Side-chain replacements in a nanobody modelled against an actinomycete protein

A loop glutamate, approached by several nanobody side chains at once, marks the site considered here on the pyridoxamine 5'-phosphate oxidase N-terminal domain-containing protein from Actinomycetes. All structures are computed, so every effect on binding is a prediction rather than a measurement.

Target sequence: MNTTSTLENLKAQRTVRLTTYRKDGTPVGTPVNIVVLGDHAYFRTYDQAFKTKRLARNPEVEIAPSTFKGEATGPETHGRVRLLSEEESKPVRRLLARKHPLLQGFAVPLFHKMKRYRTLHYEVTIDEG

Starting nanobody (VHH): EVKLVESGGGLVQPGGSLRLSCAASGRGGRIRRMGWYRQTPGKQRDLVAGITRRGYAIYGDSVKGRFTISRDNTKNTVYLQMNSLKPEDTAVYYCAAYAQNLVNYKSYQYWGQGTQVTVSS

Here is the predicted structure of the unmutated complex.
């Protein structure tokens, strides 16, 4: 499966299982909502989430189609993430809001209480290897 | 199922070198991460080194600068070059691979049987 076919499959997904790595190399899979624009995929998470620390240390990830709970339903694909600047994040924020209008209601009800969390946006470059 | 076969262990004097190899075989081409852990009696397995398919390497603090991990993706083989060996490096070294099972799509860490490395005068 090549990069173009992988991106097309991700475009159809609302949620994917994103695997990141702890300092000791332990893999951790979590659900994220995904959008595709051009040759890349994108997701967001809160800056206080554990995955943001893991990605700052190790930007290598695995992505698989998944259920809404984050259980993988198909083959993993390797990717590498890049943290987006605020300017780069603007079009991605709009795309995520359109594709996933209920994300905030389901994914992070606890974070609404704090209001001080910031959202980080990441570009994923798919690397079939 | 992923099977891991280690080789290269043995007895070496302090200051010496060894090169460990681990070949992965089995169904599926979804071995994304390979690495080495080590264990002494009575202790938990500790990370020695890990490497992704793209060559991103991590090392345990006690081996940084002395050990080098590398990977041949065409052979699904990982190597550990161990230089400047010390008696405290004595342990059973286990090859590990992180891979997705192709039937249920869950990911697992698979382990080899281990190979003994002994650093002694």
């Amino acid at each position: 499966m090549n990069t173009t076919s992988t991106l097309e499959n991700l475009k159809a997904q609302r949620t994917v299982r994103l695997t990141t790595y702890r300092k000791d190399g332990t893999p951790v899979g979590t659900p994220v909502n995904i959008v595709v624009l051009g040759d890349h995929a994108y997701f967001r998470t809160y800056d206080q989430a554990f995955k943001t620390k893991r990605l700052a240390r190790n930007p290598e990830v695995e992505i698989a189609p998944s259920t809404f709970k984050g259980e993988a339903t198909g083959p993993e694909t390797h990717g590498r993430v890049r943290l987006l600047s605020e300017e780069e994040s603007k079009p991605v924020r709009r795309l995520l809001a359109r594709k996933h209008p209920l994300l905030q209601g389901f994914a992070v009800p606890l974070f609404h209480k704090m209001k001080r969390y910031r959202t980080l946006h990441y570009e994923v470059t798919i690397d079939e290897g | 199922e992923v099977k891991l076969v280690e080789s290269g262990g043995g007895l070496v004097q302090p200051g010496g070198s060894l090169r460990l190899s681990c070949a992965a075989s089995g169904r599926g081409g979804r071995i994304r991460r390979m690495g080495w852990y080590r264990q002494t009696p009575g202790k938990q397995r500790d990370l020695v080194a890990g490497i992704t398919r793209r060559g991103y390497a991590i090392y345990g603090d006690s081996v940084k600068g002395r050990f080098t991990i590398s990977r041949d993706n065409t052979k699904n083989t990982v190597y550990l070059q161990m230089n400047s060996l010390k008696p405290e490096d004595t342990a059973v070294y286990y090859c590990a691979a992180y891979a997705q099972n192709l039937v249920n799509y869950k990911s697992y860490q698979y382990w080899g049987q281990g190979t003994q490395v002994t650093v002694s005068s």

Numbering is sequential along each chain, not by an antibody scheme. All replacements are in the nanobody, and each candidate is compared with the parent sequence, the best design up to that point.

(1) Arginine 30 to serine in CDR1, with tyrosine 56 to phenylalanine in CDR2, leaves predicted binding essentially unchanged. Neither residue at position 30 holds a steady contact. Phe56 still lies against target Asn58 and Glu60 but loses Pro59 and, lacking a hydroxyl, the hydrogen bond to the Arg57 backbone. A new salt bridge from nanobody Arg32 to target Glu76 may compensate. The parent sequence is kept.

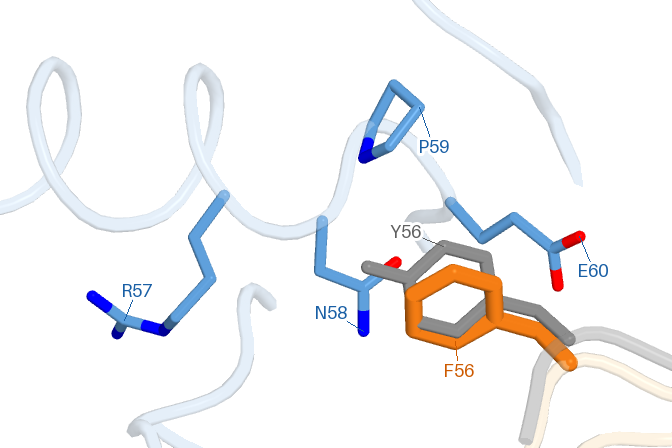
Tyrosine 56 to phenylalanine, with the old side chain gray, the new one orange and target Arg57 to Glu60 blue. Throughout, dashed lines are the polar contacts of just the one model drawn; the discussion ignores those that don't recur across predictions.

(2) The candidate combining arginine 33 to glycine in CDR1 and tyrosine 105 to phenylalanine in CDR3 scores below the parent sequence. Arg33 rests on target Tyr21 and Gly25 and hydrogen-bonds to the Gly25 backbone, whereas glycine makes no lasting contact. Phe105 still covers the target loop from Ala72 to Pro75, so losing the arginine is the likelier cause.

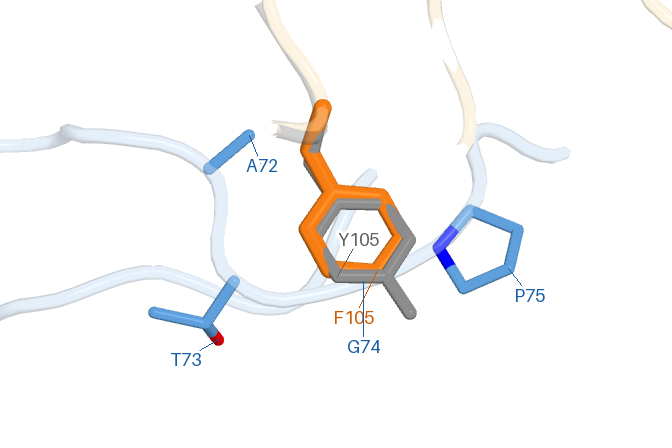
Tyrosine 105 to phenylalanine, beside target Ala72 to Pro75.

(3) With arginine 54 to histidine in CDR2 and tyrosine 98 to leucine in CDR3, predicted binding is about the same. His54 keeps target His78 but gives up the salt bridge to Asp127. Leu98 keeps target Pro27 but loses Thr19 and a hydrogen bond to Glu76. Nanobody Arg32 gains a salt bridge to that glutamate, though the contacts do not fully explain why the losses are tolerated. Neither replacement is kept.

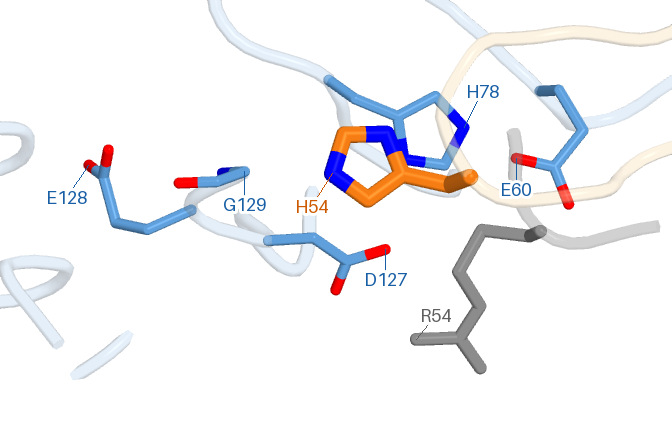
Arginine 54 to histidine, near target Glu60, His78 and Asp127.

(4) A candidate carrying arginine 32 to glutamine in CDR1 and arginine 54 to asparagine is predicted to bind more tightly. Gln32 stays against target Glu62 without the former salt bridge. Asn54 trades its predecessor's salt bridge for hydrogen bonds to target Glu60, His78 and Asp127. A short polar side chain may fit this cluster better, although neither replacement is tested alone. Both enter the parent sequence.

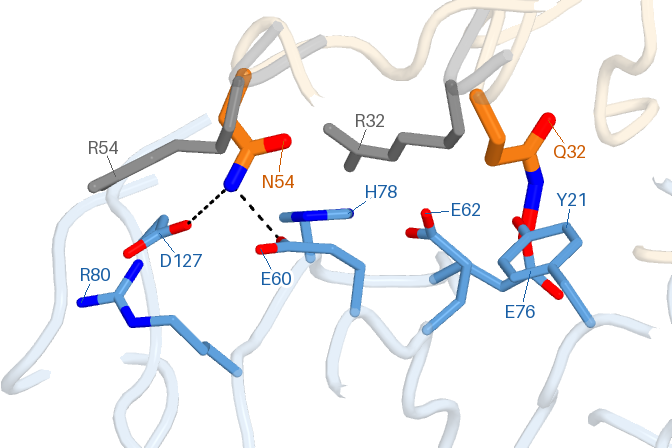
Arginine 54 to asparagine and arginine 32 to glutamine, with target Glu60, Glu62, His78 and Asp127.

(5) Arginine 33 to leucine with tyrosine 105 to glutamine greatly reduces predicted binding. In the parent sequence, Arg33 lies against target Tyr21, and Tyr105 spans target Ala72 to Pro75. The candidate cannot be placed reliably on the target, so its contacts are unknown; disturbing both patches together may remove too much support.

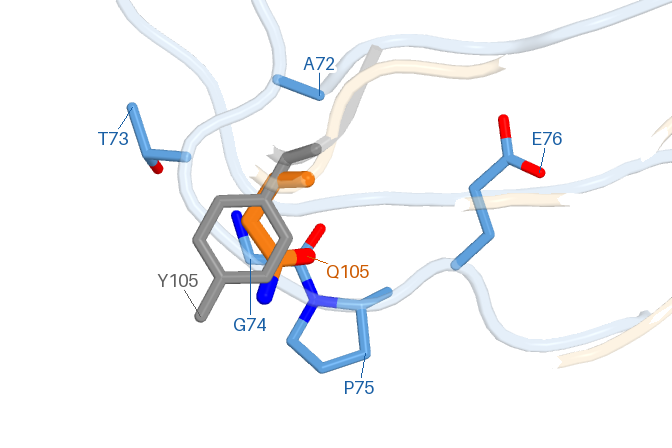
Tyrosine 105 to glutamine, overlaid on the parent's pose beside target Ala72 to Glu76.

(6) Changing glutamine 32 to methionine and, in CDR3, glutamine 100 to tyrosine gives a candidate that scores far below the parent sequence. Met32 retains target Glu62 and adds His78. Tyr100 still touches target Pro75 and Glu76, but the glutamine's hydrogen bonds to the backbone of Gly74 and Glu76 disappear. This suggests that ring packing cannot substitute for an amide matched to the loop backbone.

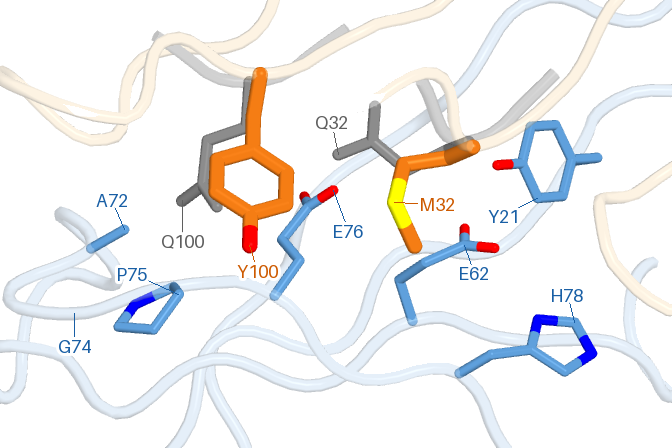
Glutamine 100 to tyrosine and glutamine 32 to methionine, with target Glu62, Gly74, Pro75, Glu76 and His78.

(7) Arginine 30 to histidine, paired with isoleucine 58 to serine in CDR2, scores about level with the parent sequence, which is retained. Position 30 merely shifts from grazing target Gly129 to grazing Glu76, and nanobody position 58 has no persistent contact in either form. Both appear peripheral in this pose.

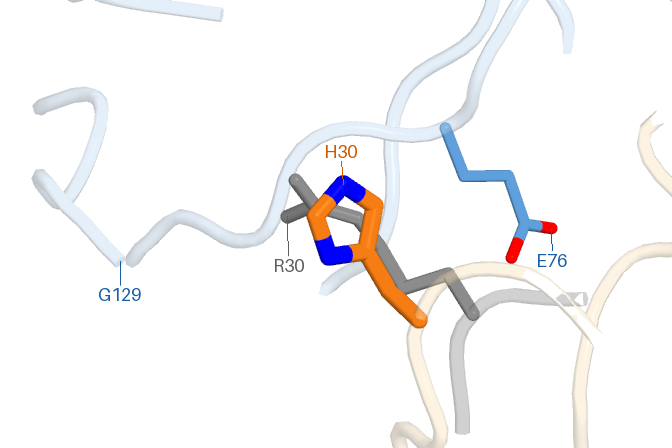
Arginine 30 to histidine, near target Glu76 and Gly129.

(8) With glutamine 32 to histidine and tyrosine 105 to leucine, the nanobody is predicted to bind much more weakly. His32 touches target Glu76 as well as Glu62. Leu105 reaches only target Thr73 and Gly74, leaving Ala72 and Pro75 uncovered. A branched side chain probably matches this stretch less well than a broad ring, and contacts gained elsewhere do not rescue the candidate.

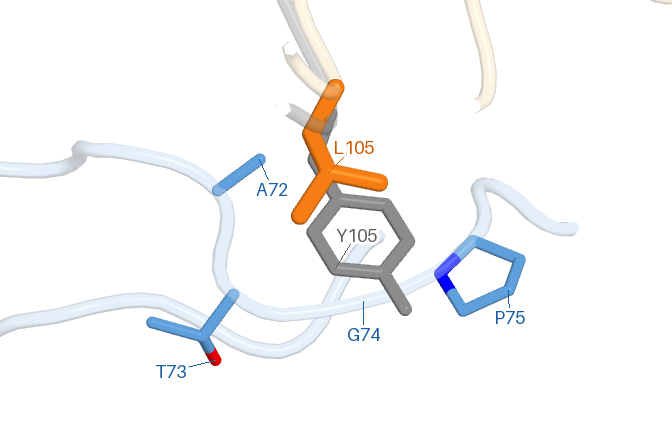
Tyrosine 105 to leucine, beside target Ala72 to Pro75.

(9) For tyrosine 98 to leucine with tyrosine 105 to histidine, predicted binding is sharply reduced. Leu98 adds target Tyr21 and Glu62 to the existing Pro27 contact, putting a nonpolar group beside a carboxylate. His105 gains a hydrogen bond to the target Thr73 backbone but loses Pro75. Because Leu98 is tolerated in candidate 3, albeit in another background, the smaller ring at 105 is the stronger suspect.

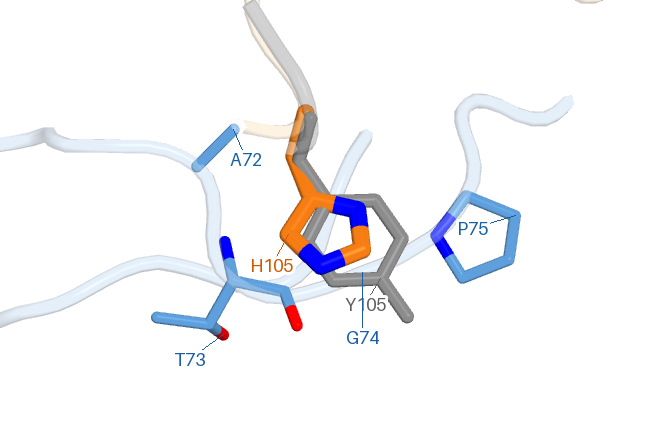
Tyrosine 105 to histidine, beside target Ala72 to Pro75.

(10) Asparagine 54 to glutamate with tyrosine 56 to arginine has little effect on predicted binding. Glu54 loses the asparagine's hydrogen bonds and brings negative charge close to target Asp127. Arg56 leaves target Asn58, forms salt bridges with Glu60 and Asp127 and hydrogen-bonds to His78, but sits near the positive Arg80. Attraction and repulsion plausibly cancel, and the parent sequence stands.

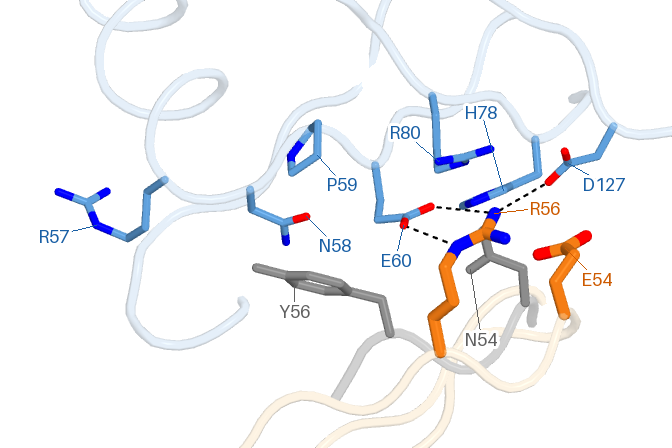
Tyrosine 56 to arginine and asparagine 54 to glutamate, with target Glu60, His78, Arg80 and Asp127.

(11) The candidate with asparagine 54 to leucine and tyrosine 105 to tryptophan is predicted to bind more weakly. Trp105 preserves contact across target Ala72 to Pro75 and adds a hydrogen bond to the Thr73 backbone. Leu54 lies against target His78 and Asp127, but its side chain cannot hydrogen-bond to them. That mismatch may explain the decline, though a cost from the bulkier tryptophan is not excluded.

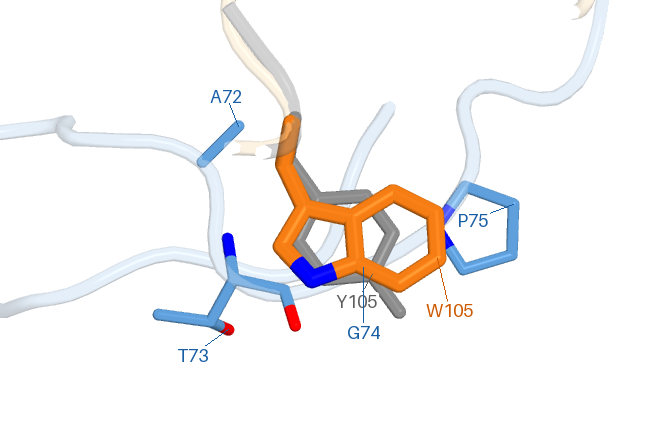
Tyrosine 105 to tryptophan, beside target Ala72 to Pro75.

(12) Asparagine 54 to arginine with glutamine 100 to glutamate scores far below the parent sequence, and no dependable model of the complex emerges. Arg54 restores the starting residue in place of a hydrogen-bonding amide. Glu100 lacks the donor group that glutamine offers the target backbone at Gly74 and Glu76, and it could repel the Glu76 side chain. This explanation rests on chemistry alone.

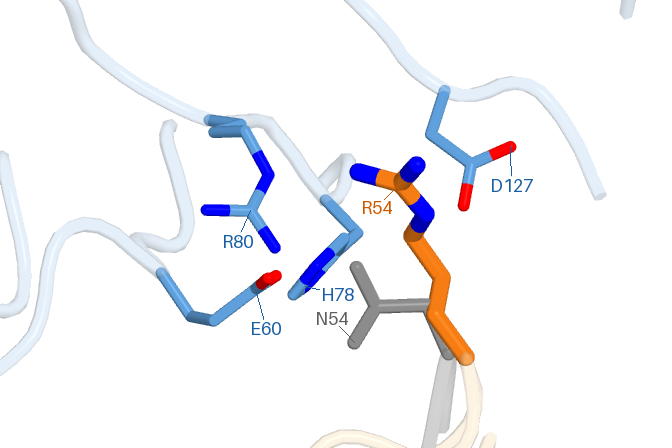
Asparagine 54 to arginine, with target Glu60, His78, Arg80 and Asp127.

(13) After threonine 52 to serine in CDR2 and tyrosine 98 to lysine, predicted binding is improved. Ser52 touches target His78 as threonine does. Where Tyr98 meets only target Pro27, Lys98 also lies along Tyr21 and forms salt bridges with Glu62 and Glu76. This charge pairing is the likeliest source of the gain, though other contacts shift too, including a new salt bridge from nanobody Arg33 to target Glu60. Both replacements are carried forward.

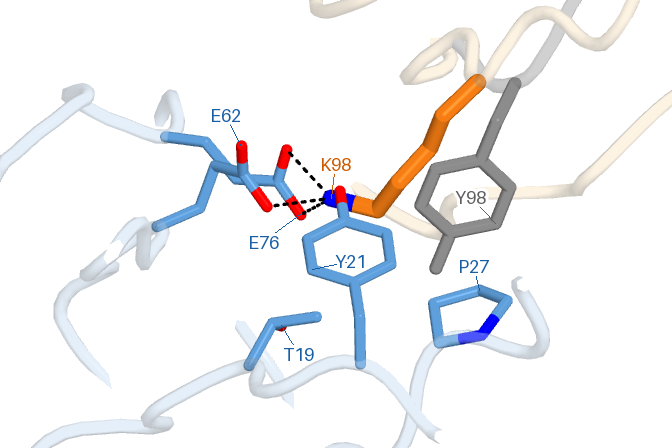
Tyrosine 98 to lysine, among target Thr19, Tyr21, Pro27, Glu62 and Glu76.

(14) Arginine 30 to isoleucine with arginine 33 to leucine yields a candidate predicted to bind far more weakly. Arg30 now hydrogen-bonds to the target Glu76 backbone, whereas Ile30 finds no stable partner. Leu33 touches target Tyr21 and His78 but forfeits the salt bridge to Glu60. Removing both positive charges probably suits this acidic surface poorly.

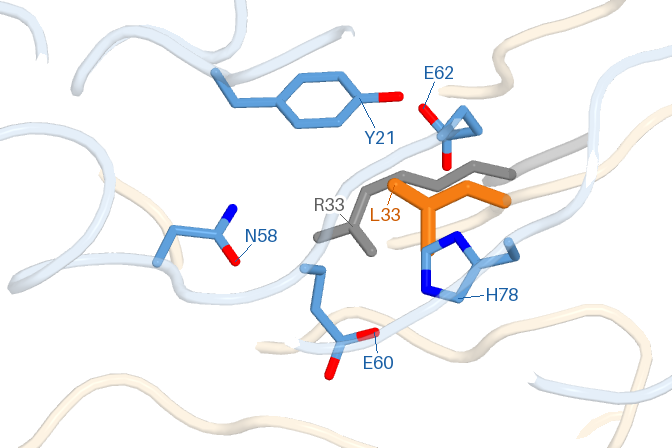
Arginine 33 to leucine, near target Tyr21, Glu60, Glu62 and His78.

(15) Asparagine 54 to serine, with glutamine 109 to methionine in CDR3, scores above the parent sequence. In that parent, Asn54 hydrogen-bonds to the target backbone at Asp127 and Glu128; serine keeps only the latter bond. Met109 stays on target Pro27 but loses a hydrogen bond to the Gly25 backbone. These local changes do not explain the gain, although a new salt bridge between nanobody framework Asp46 and target Lys23 may contribute. Both replacements are adopted.

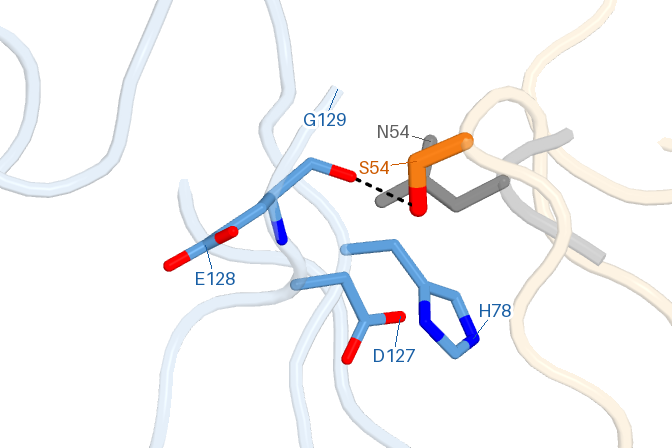
Asparagine 54 to serine, near target His78, Asp127, Glu128 and Gly129.

Candidate 15 ranks highest overall: EVKLVESGGGLVQPGGSLRLSCAASGRGGRIQRMGWYRQTPGKQRDLVAGISRSGYAIYGDSVKGRFTISRDNTKNTVYLQMNSLKPEDTAVYYCAAKAQNLVNYKSYMYWGQGTQVTVSS

It differs from the starting nanobody by Gln32, Ser52, Ser54, Lys98 and Met109. It is predicted to bind far more tightly than the start, with a confidently modelled interface.

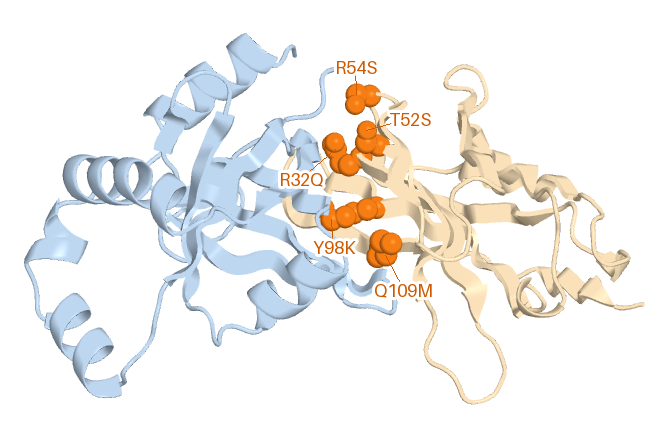
The whole final complex, with the target pale blue, the nanobody pale orange and side chains that differ from the start as orange spheres.

Against this target, the predictions favor positive charge aimed at particular glutamates: nanobody Lys98 between target Glu62 and Glu76, and nanobody Arg33 at target Glu60, both also resting on target Tyr21. Along the target loop from Ala72 to Glu76, they favor glutamine at nanobody position 100 for backbone hydrogen bonds and a broad aromatic ring, such as tyrosine, at 105. Small polar residues at nanobody positions 52 and 54 appear to suit target His78, Asp127 and Glu128. Nanobody Met109 covers target Pro27, while framework residues meet target Lys23 to Gly25.

The predictions disfavor glycine or leucine at nanobody position 33, leucine at 54, tyrosine or glutamate at 100, and leucine, histidine or glutamine at 105. Because the replacements come in pairs, each single-position preference remains an inference.